The starting design is a nanobody of 112 residues, set against a largely helical face of 6-carboxy-5,6,7,8-tetrahydropterin synthase from Parachlamydiales.

Target sequence: MLTSPYCSEILLLVYSFGLNIMLFELEKSFRFEAGHVIVHHDGKCRNPHGHSYTLAVVLRSNTLIPSGPKANMVIDFNDLSNIVMPMIDQYLDHQWLNDTLESEAPTVEFIAKWIFEYLEPFLPSLYAITVFETHSSKVTYRKY

Starting nanobody: EVQLVESGGGLVQAGGSLRLSCVASGIKFSISTFAWYRQPPGNERDWVATIAIVQSAYADSVKGRFTVSRDNAKNTLYLQMNSLEPEDTATYYCWDFLKDIWGQGTLVTVSS

In silico complex, binder last:
Amino acid sequence: MLTSPYCSEILLLVYSFGLNIMLFELEKSFRFEAGHVIVHHDGKCRNPHGHSYTLAVVLRSNTLIPSGPKANMVIDFNDLSNIVMPMIDQYLDHQWLNDTLESEAPTVEFIAKWIFEYLEPFLPSLYAITVFETHSSKVTYRKY
Amino acid sequence: EVQLVESGGGLVQAGGSLRLSCVASGIKFSISTFAWYRQPPGNERDWVATIAIVQSAYADSVKGRFTVSRDNAKNTLYLQMNSLEPEDTATYYCWDFLKDIWGQGTLVTVSS
Repeated sequence: MLTSPYCSEILLLVYSFGLNIMLFELEKSFRFEAGHVIVHHDGKCRNPHGHSYTLAVVLRSNTLIPSGPKANMVIDFNDLSNIVMPMIDQYLDHQWLNDTLESEAPTVEFIAKWIFEYLEPFLPSLYAITVFETHSSKVTYRKY
Repeated sequence: EVQLVESGGGLVQAGGSLRLSCVASGIKFSISTFAWYRQPPGNERDWVATIAIVQSAYADSVKGRFTVSRDNAKNTLYLQMNSLEPEDTATYYCWDFLKDIWGQGTLVTVSS
């Protein structure tokens, strides 16, 4: 954010008007095993295959919980897990993604967007979903 | 064939209550995620509430007044609307997340 000339001007304007900008970014990772086929693919992905996926759920917030047992958190990580895990268990983990996501082409891009849209109503601070298909291959979907 | 059919709309006085129903057919209802949206006269559709298998979420404007629920045996989604205000006047739609399918809508009119 602060790496461009436009971002620098915005920061100067904020200090000039006495505004505080605080941004926390919270991430938790989850794993699941799933199979799929990309029906119309022109290579090996048109044959059934599976992956060990890693899902990263990223929240951004400029506030913390003000009081109580979860004070000074963006969200309790256990509460985050309780929101995300039912989706993983029902639709993703040990599933055939073509069926559970109702897609002929559940690519990693499709999966990331699907997860973001599923979780968005339950996570107001949701910023990004990253899905790793391999150690070296990932896609990030973010609304902004 | 997938269909969503809303019912239960009508005219109600401010402070009153209504329950909307959405009957679904041709889908795996018990594992589906559904939402209610509303379209006030002359405006765009606004999100109202979402219900997944184990959790629900609400727009700030309806929290504490509206409750979304489901009856898996009847393949029916409900929206209970209490403490209705004139600003709640809209056509209400149910929506299926997986299929991206909308119902026809049911009109709710809240008079002052």

Residues are numbered sequentially along each chain, not by an antibody scheme. The nanobody's CDR2 lies across the target's Ile83, Pro86, Gln90, Pro121 and Phe122, while CDR1 meets Gln90 and Tyr91. CDR3 covers Tyr91, Trp114, Glu117 and Tyr118 and reaches Glu102 in a target loop. All structures and binding changes described here are computed by a model, not measured. Each mutant is built on, and compared with, the best design so far, called the incumbent.

The first mutation is Q55L in CDR2, where Gln55 rests against the target's Ile83 and Phe122 and hydrogen-bonds to the Ile83 backbone. Predicted affinity increases, and the mutant becomes the incumbent. Leucine gives up the hydrogen bond but keeps both neighbours. A nonpolar side chain probably suits this greasy patch better than an amide, which is costly to remove from water.

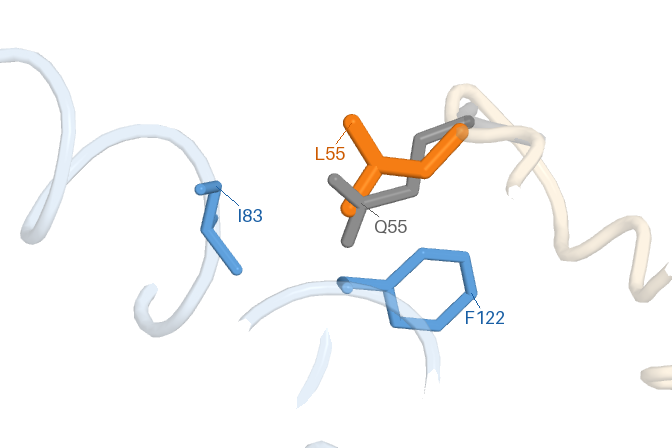
Q55L beside the target's Ile83 and Phe122, with the old side chain in gray, the new one in orange and target residues in blue. Each close-up shows one of several predicted models, with close polar atoms joined by dashes; the text counts only contacts that most of the models share.

A52S adds a hydroxyl to a CDR2 alanine that lies against the target's Phe122. The mutation is predicted to be harmless, but with no gain it is not kept. Serine makes the same contact, so there appears to be room for the hydroxyl but little for it to do.

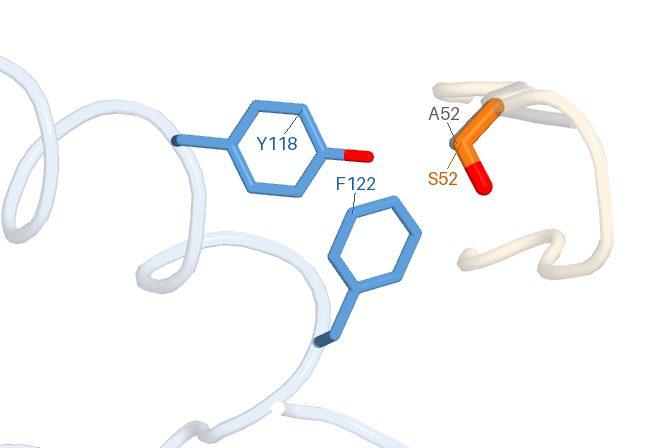
A52S with the target's Tyr118 and Phe122.

The next mutant combines S32T and V54A. Ser32 in CDR1 only grazes the target's Tyr91, and Val54 in CDR2 sits on Pro86. Predicted affinity is much lower, and the pair is discarded. The model finds no reliable placement for this mutant. Alanine may cover Pro86 too poorly, or the branched threonine may disturb CDR1, but the two effects cannot be separated.

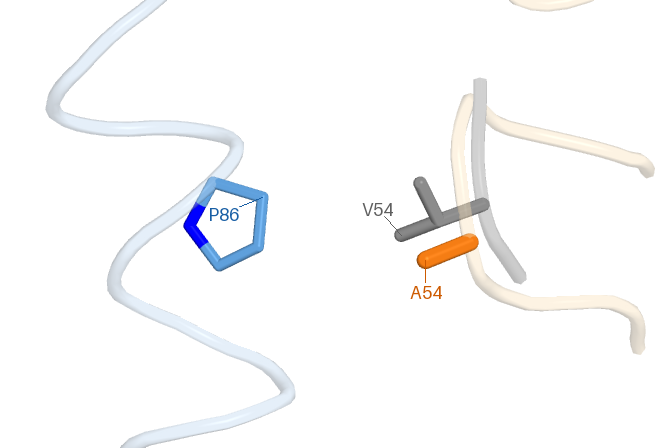
V54A with the target's Pro86.

In CDR3, Leu98 lies against the target's Tyr91 and Trp114, and L98I moves its branch point closer to the backbone. Predicted affinity is about the same, so leucine stays. Isoleucine touches both rings and also Glu102, suggesting that either shape fits.

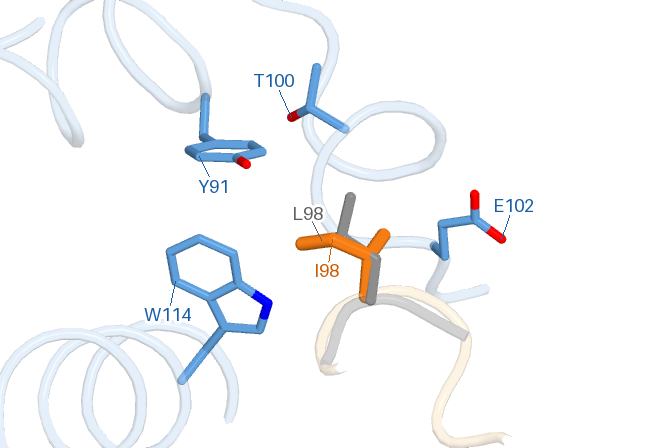
L98I among the target's Tyr91, Thr100, Glu102 and Trp114.

I31R puts a long, charged side chain into CDR1. Ile31 leans on the target's Gln90, and its backbone hydrogen-bonds to Tyr91. This mutation is predicted to be helpful and is carried forward. Arginine retains the backbone bond, loses the packing against Gln90 and shows no new salt bridge, so the contacts do not explain the gain.

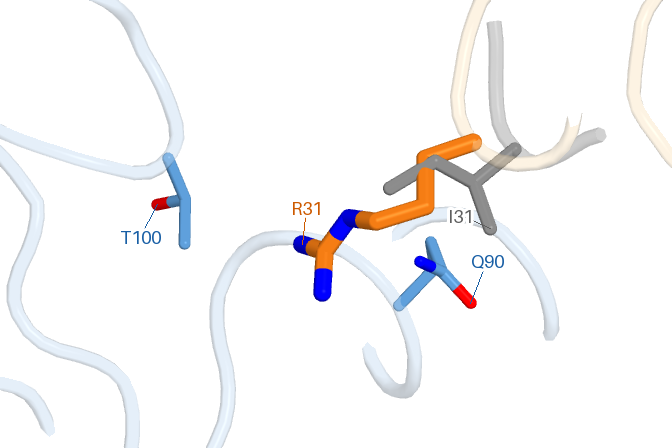
I31R near the target's Gln90 and Thr100.

Lys99 in CDR3 lies alongside the target's Glu102 and forms a salt bridge with it. With K99Y, predicted affinity decreases sharply, and lysine is retained. No dependable pose emerges. The likely cause is that tyrosine, although able to donate a hydrogen bond, has no positive charge to pair with the carboxylate.

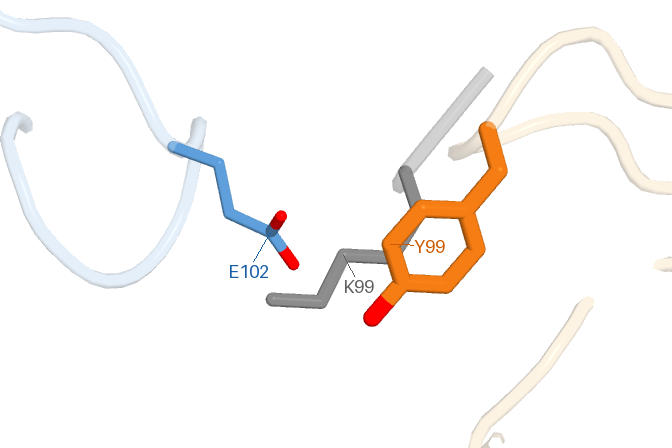
K99Y with the target's Glu102.

L55M returns to the CDR2 leucine that contacts the target's Ile83 and Phe122. The exchange leaves predicted affinity essentially unchanged, and the incumbent stands. Methionine reaches the same residues, which supports the idea that nonpolar character matters more here than exact shape.

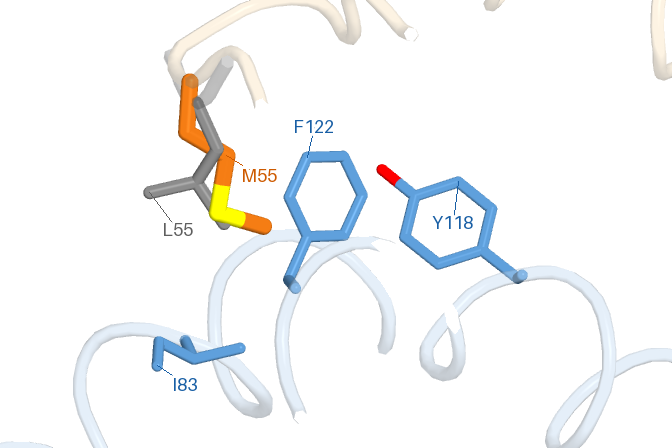
L55M with the target's Ile83, Tyr118 and Phe122.

S56T and L98Q are made together. Ser56 in CDR2 just brushes the target's Phe122, while Leu98 at this stage touches Tyr91, Glu102 and Trp114. The pair is predicted to be harmless, though no improvement, and is set aside. Threonine remains peripheral. Glutamine keeps the contacts of leucine and adds a hydrogen bond to the backbone of the target's Thr100, which may only repay the cost of burying its amide.

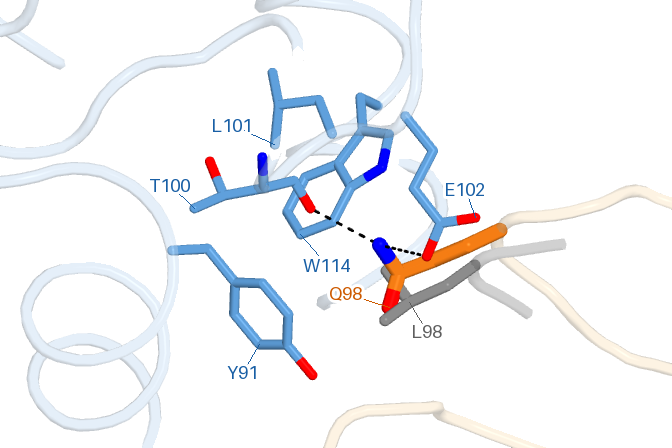
L98Q among the target's Tyr91, Thr100, Leu101, Glu102 and Trp114.

Another double mutant carries K28R and I53P. Lys28 in CDR1 has no consistent contact with the target, and Ile53 in CDR2 rests on Gln90. Predicted affinity is higher, and both mutations enter the incumbent. Arg28 likewise has no regular partner, and Pro53 hardly reaches Gln90, but contacts shift elsewhere. The nanobody's Thr33 now packs against the target's Tyr118 and hydrogen-bonds to it. Leu98 leaves Tyr91 and meets Leu101, and the Arg31 backbone loses its bond to Tyr91. Proline restricts the backbone and may help the loops settle differently, although neither mutation can be credited alone.

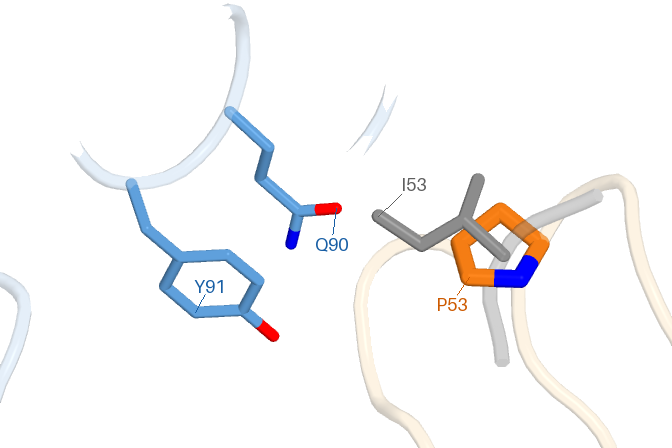
I53P with the target's Gln90 and Tyr91.

K99F replaces the CDR3 lysine, still salt-bridged to the target's Glu102, with a nonpolar ring. The mutation is predicted to be very harmful and is dropped. Phenylalanine touches Glu102 but cannot form the salt bridge. The nanobody's Thr33 also stops packing against Tyr118, while Arg31 regains its backbone bond to Tyr91. Together with the tyrosine mutant, this suggests that contact with Glu102 is no substitute for charge pairing.

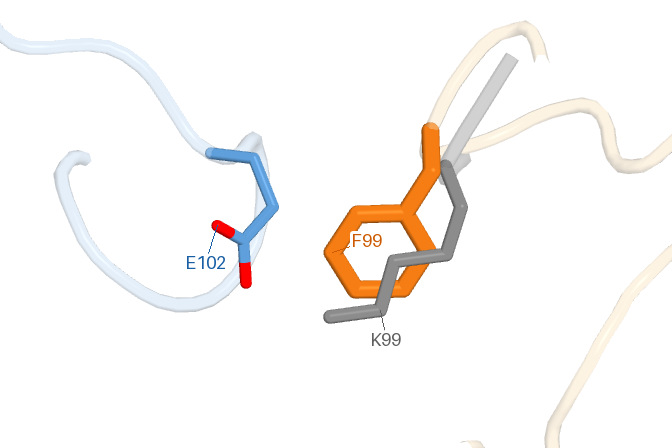
K99F with the target's Glu102.

Phe97 in CDR3 nestles against Trp114, Glu117 and Tyr118 on a target helix. F97L makes it smaller and aliphatic. Predicted affinity is far lower, so the incumbent is unchanged. The model cannot place the mutant with confidence. Leucine is hydrophobic, but presumably lacks the broad, flat surface that fits against the target's aromatic rings.

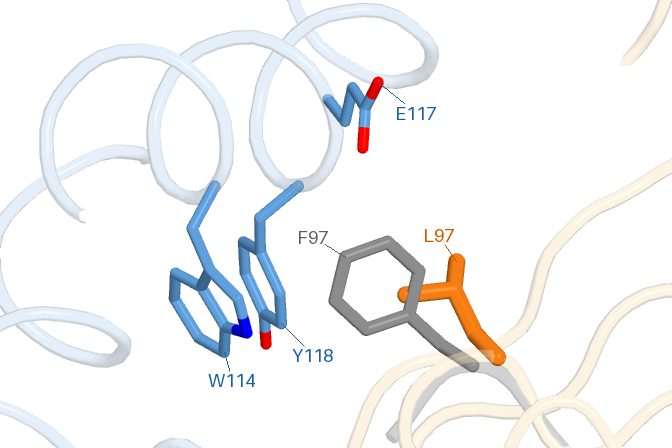
F97L laid onto the incumbent's pose, with the target's Trp114, Glu117 and Tyr118.

Next door, L98F enlarges the leucine that now contacts the target's Leu101 and Glu102. The result is a large decrease in predicted affinity, and the mutant is rejected. Its pose is uncertain. Since isoleucine and glutamine are tolerated in earlier incumbents, the difficulty may be the bulk and rigidity of the ring.

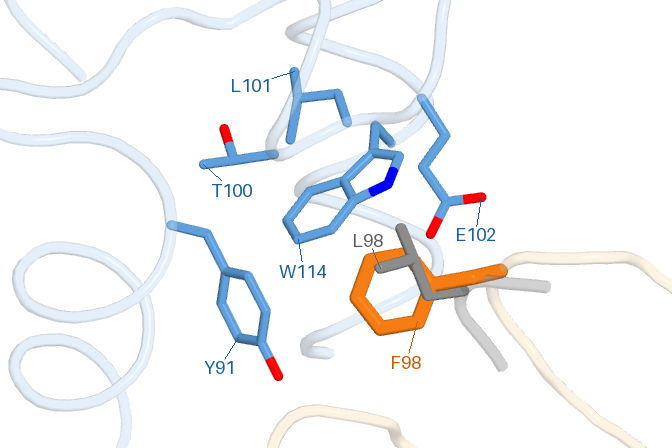
L98F among the target's Tyr91, Thr100, Leu101, Glu102 and Trp114.

L98F is then paired with S56T, again starting from Leu98 against the target's Leu101 and Glu102 and Ser56 at the fringe of Phe122. Predicted affinity is much lower here too, and neither mutation is kept. Thr56 stays marginal, while Phe98 lies against Tyr91, Glu102 and Trp114. In CDR1, Thr33 loses its hold on Tyr118, the Arg31 backbone switches its hydrogen bond from Gln90 to Tyr91, and Arg28 bonds to the backbone of the target's Asp99. The ring seems to push the interface into a less favorable arrangement, and its effect as a single mutation makes it the likelier cause.

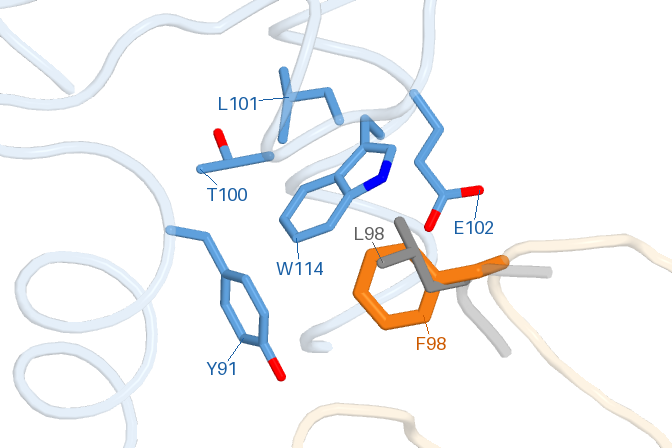
L98F in the double mutant, with the target's Tyr91, Thr100, Leu101, Glu102 and Trp114.

F97I places a β-branched side chain where Phe97 meets the target's Trp114, Glu117 and Tyr118. It is predicted to be strongly harmful, and phenylalanine stays. No trustworthy pose is found. Like leucine, isoleucine probably cannot fill the space that the ring occupies.

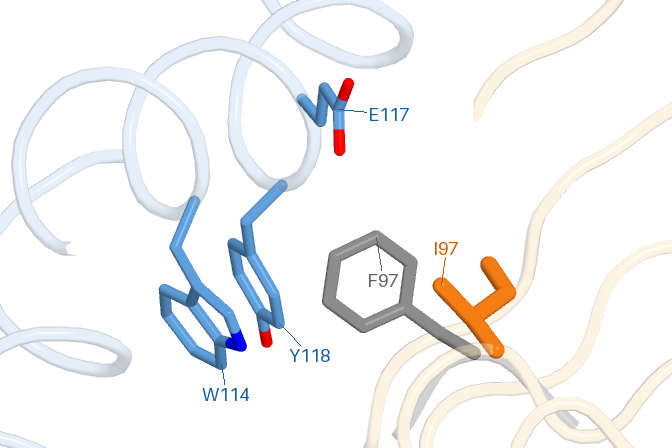
F97I laid onto the incumbent's pose, with the target's Trp114, Glu117 and Tyr118.

T33P alters the CDR1 threonine that both touches and hydrogen-bonds to the target's Tyr118. Predicted affinity decreases steeply, and the mutation is not adopted. The model settles on no clear binding geometry. Proline has neither a hydroxyl nor a backbone NH, so it could both remove the bond and distort the loop.

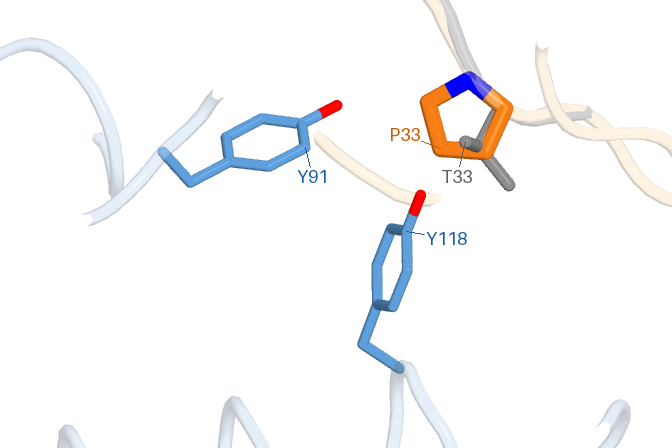
T33P laid onto the incumbent's pose, with the target's Tyr91 and Tyr118.

In CDR2, Thr50 sits against the target's Pro121 and Phe122, and T50L makes it larger and more hydrophobic. This mutant has far lower predicted affinity and is discarded. Without a credible pose the reason is tentative, but the site may be too tight for leucine, however well its chemistry matches.

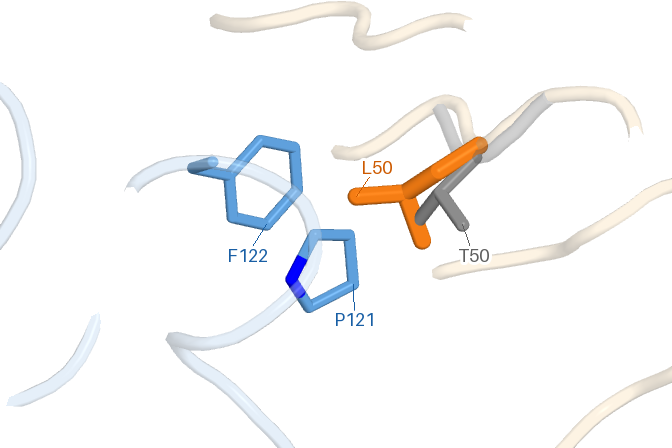
T50L laid onto the incumbent's pose, with the target's Pro121 and Phe122.

F97M exchanges the ring lying against the target's Trp114, Glu117 and Tyr118 for a long, flexible chain. Predicted affinity decreases greatly, leaving the incumbent in place. The placement is again unreliable. With leucine, isoleucine and methionine all faring alike, the site appears to need the size and shape of the aromatic ring as well as its hydrophobicity.

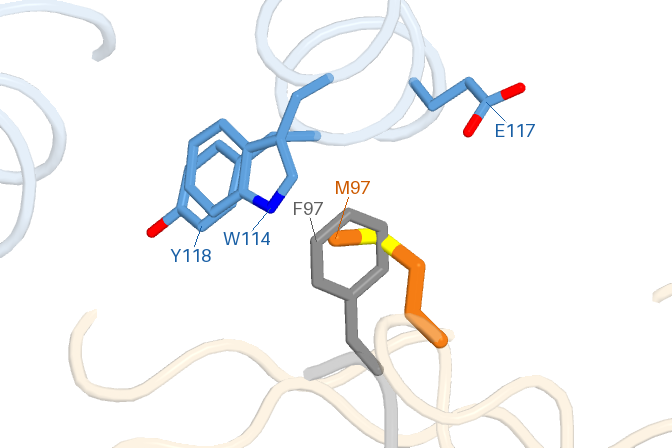
F97M with the target's Trp114, Glu117 and Tyr118.

A52S and V54D together make CDR2 more polar, at the alanine touching the target's Phe122 and the valine touching Pro86. Predicted affinity hardly moves, and the pair is not carried forward. Both contacts persist, and the nanobody's Arg31 gains a hydrogen bond to Gln90. Position 54 therefore seems not to require a hydrophobic residue, perhaps because it lies near enough to solvent for a charge to stay hydrated.

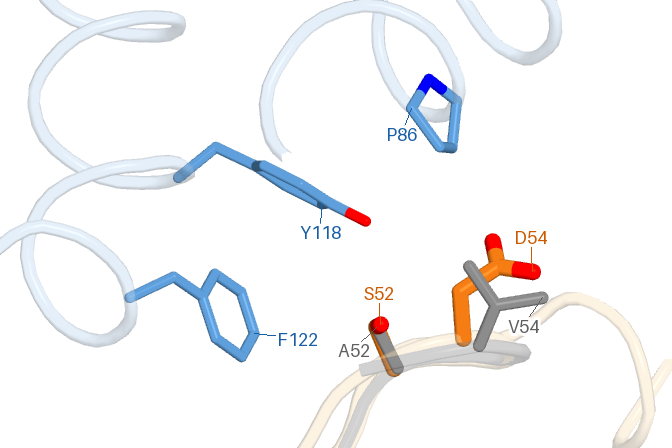
A52S and V54D with the target's Pro86, Tyr118 and Phe122.

The best design overall carries K28R, I31R, I53P and Q55L. Its predicted affinity is much higher than that of the starting design, and its interface is modelled with confidence.

Final nanobody: EVQLVESGGGLVQAGGSLRLSCVASGIRFSRSTFAWYRQPPGNERDWVATIAPVLSAYADSVKGRFTVSRDNAKNTLYLQMNSLEPEDTATYYCWDFLKDIWGQGTLVTVSS

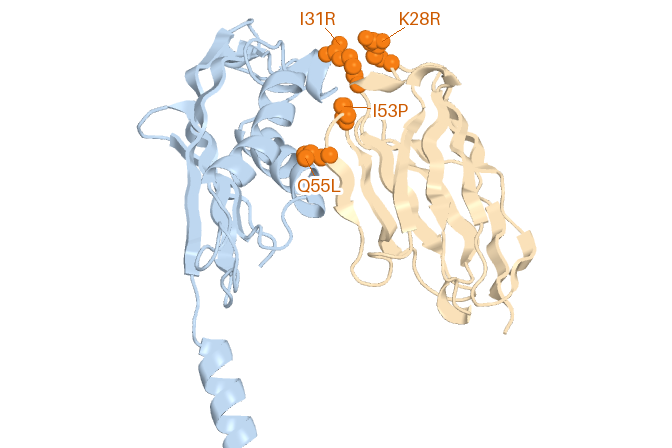
The final complex, with the target in pale blue, the nanobody in pale orange and the side chains that differ from the start as orange spheres.

For this target, the predictions favor a binder that covers the hydrophobic helical face and pairs a charge with the adjoining loop. In CDR3, they favor phenylalanine at 97 against the target's Trp114, Glu117 and Tyr118, lysine at 99 opposite Glu102, and a medium-sized side chain such as leucine at 98. In CDR2, they favor leucine or methionine at 55 against Ile83 and Phe122, with the compact Thr50, Ala52 and Ala57 over the patch formed by Pro121 and Phe122. The framework's Trp47 also rests on Pro121. In CDR1, they favor keeping Thr33 bonded to Tyr118, and prefer arginine to isoleucine at 31 for reasons that remain unclear. Arg28 and Pro53 are supported only as a pair.

Positions 52, 54 and 56 allow some variation, although V54A combined with S32T is predicted to be very harmful. The other changes to avoid, by these predictions, are aliphatic side chains at 97, aromatic rings at 98 or 99, proline at 33 and the added bulk of leucine at 50.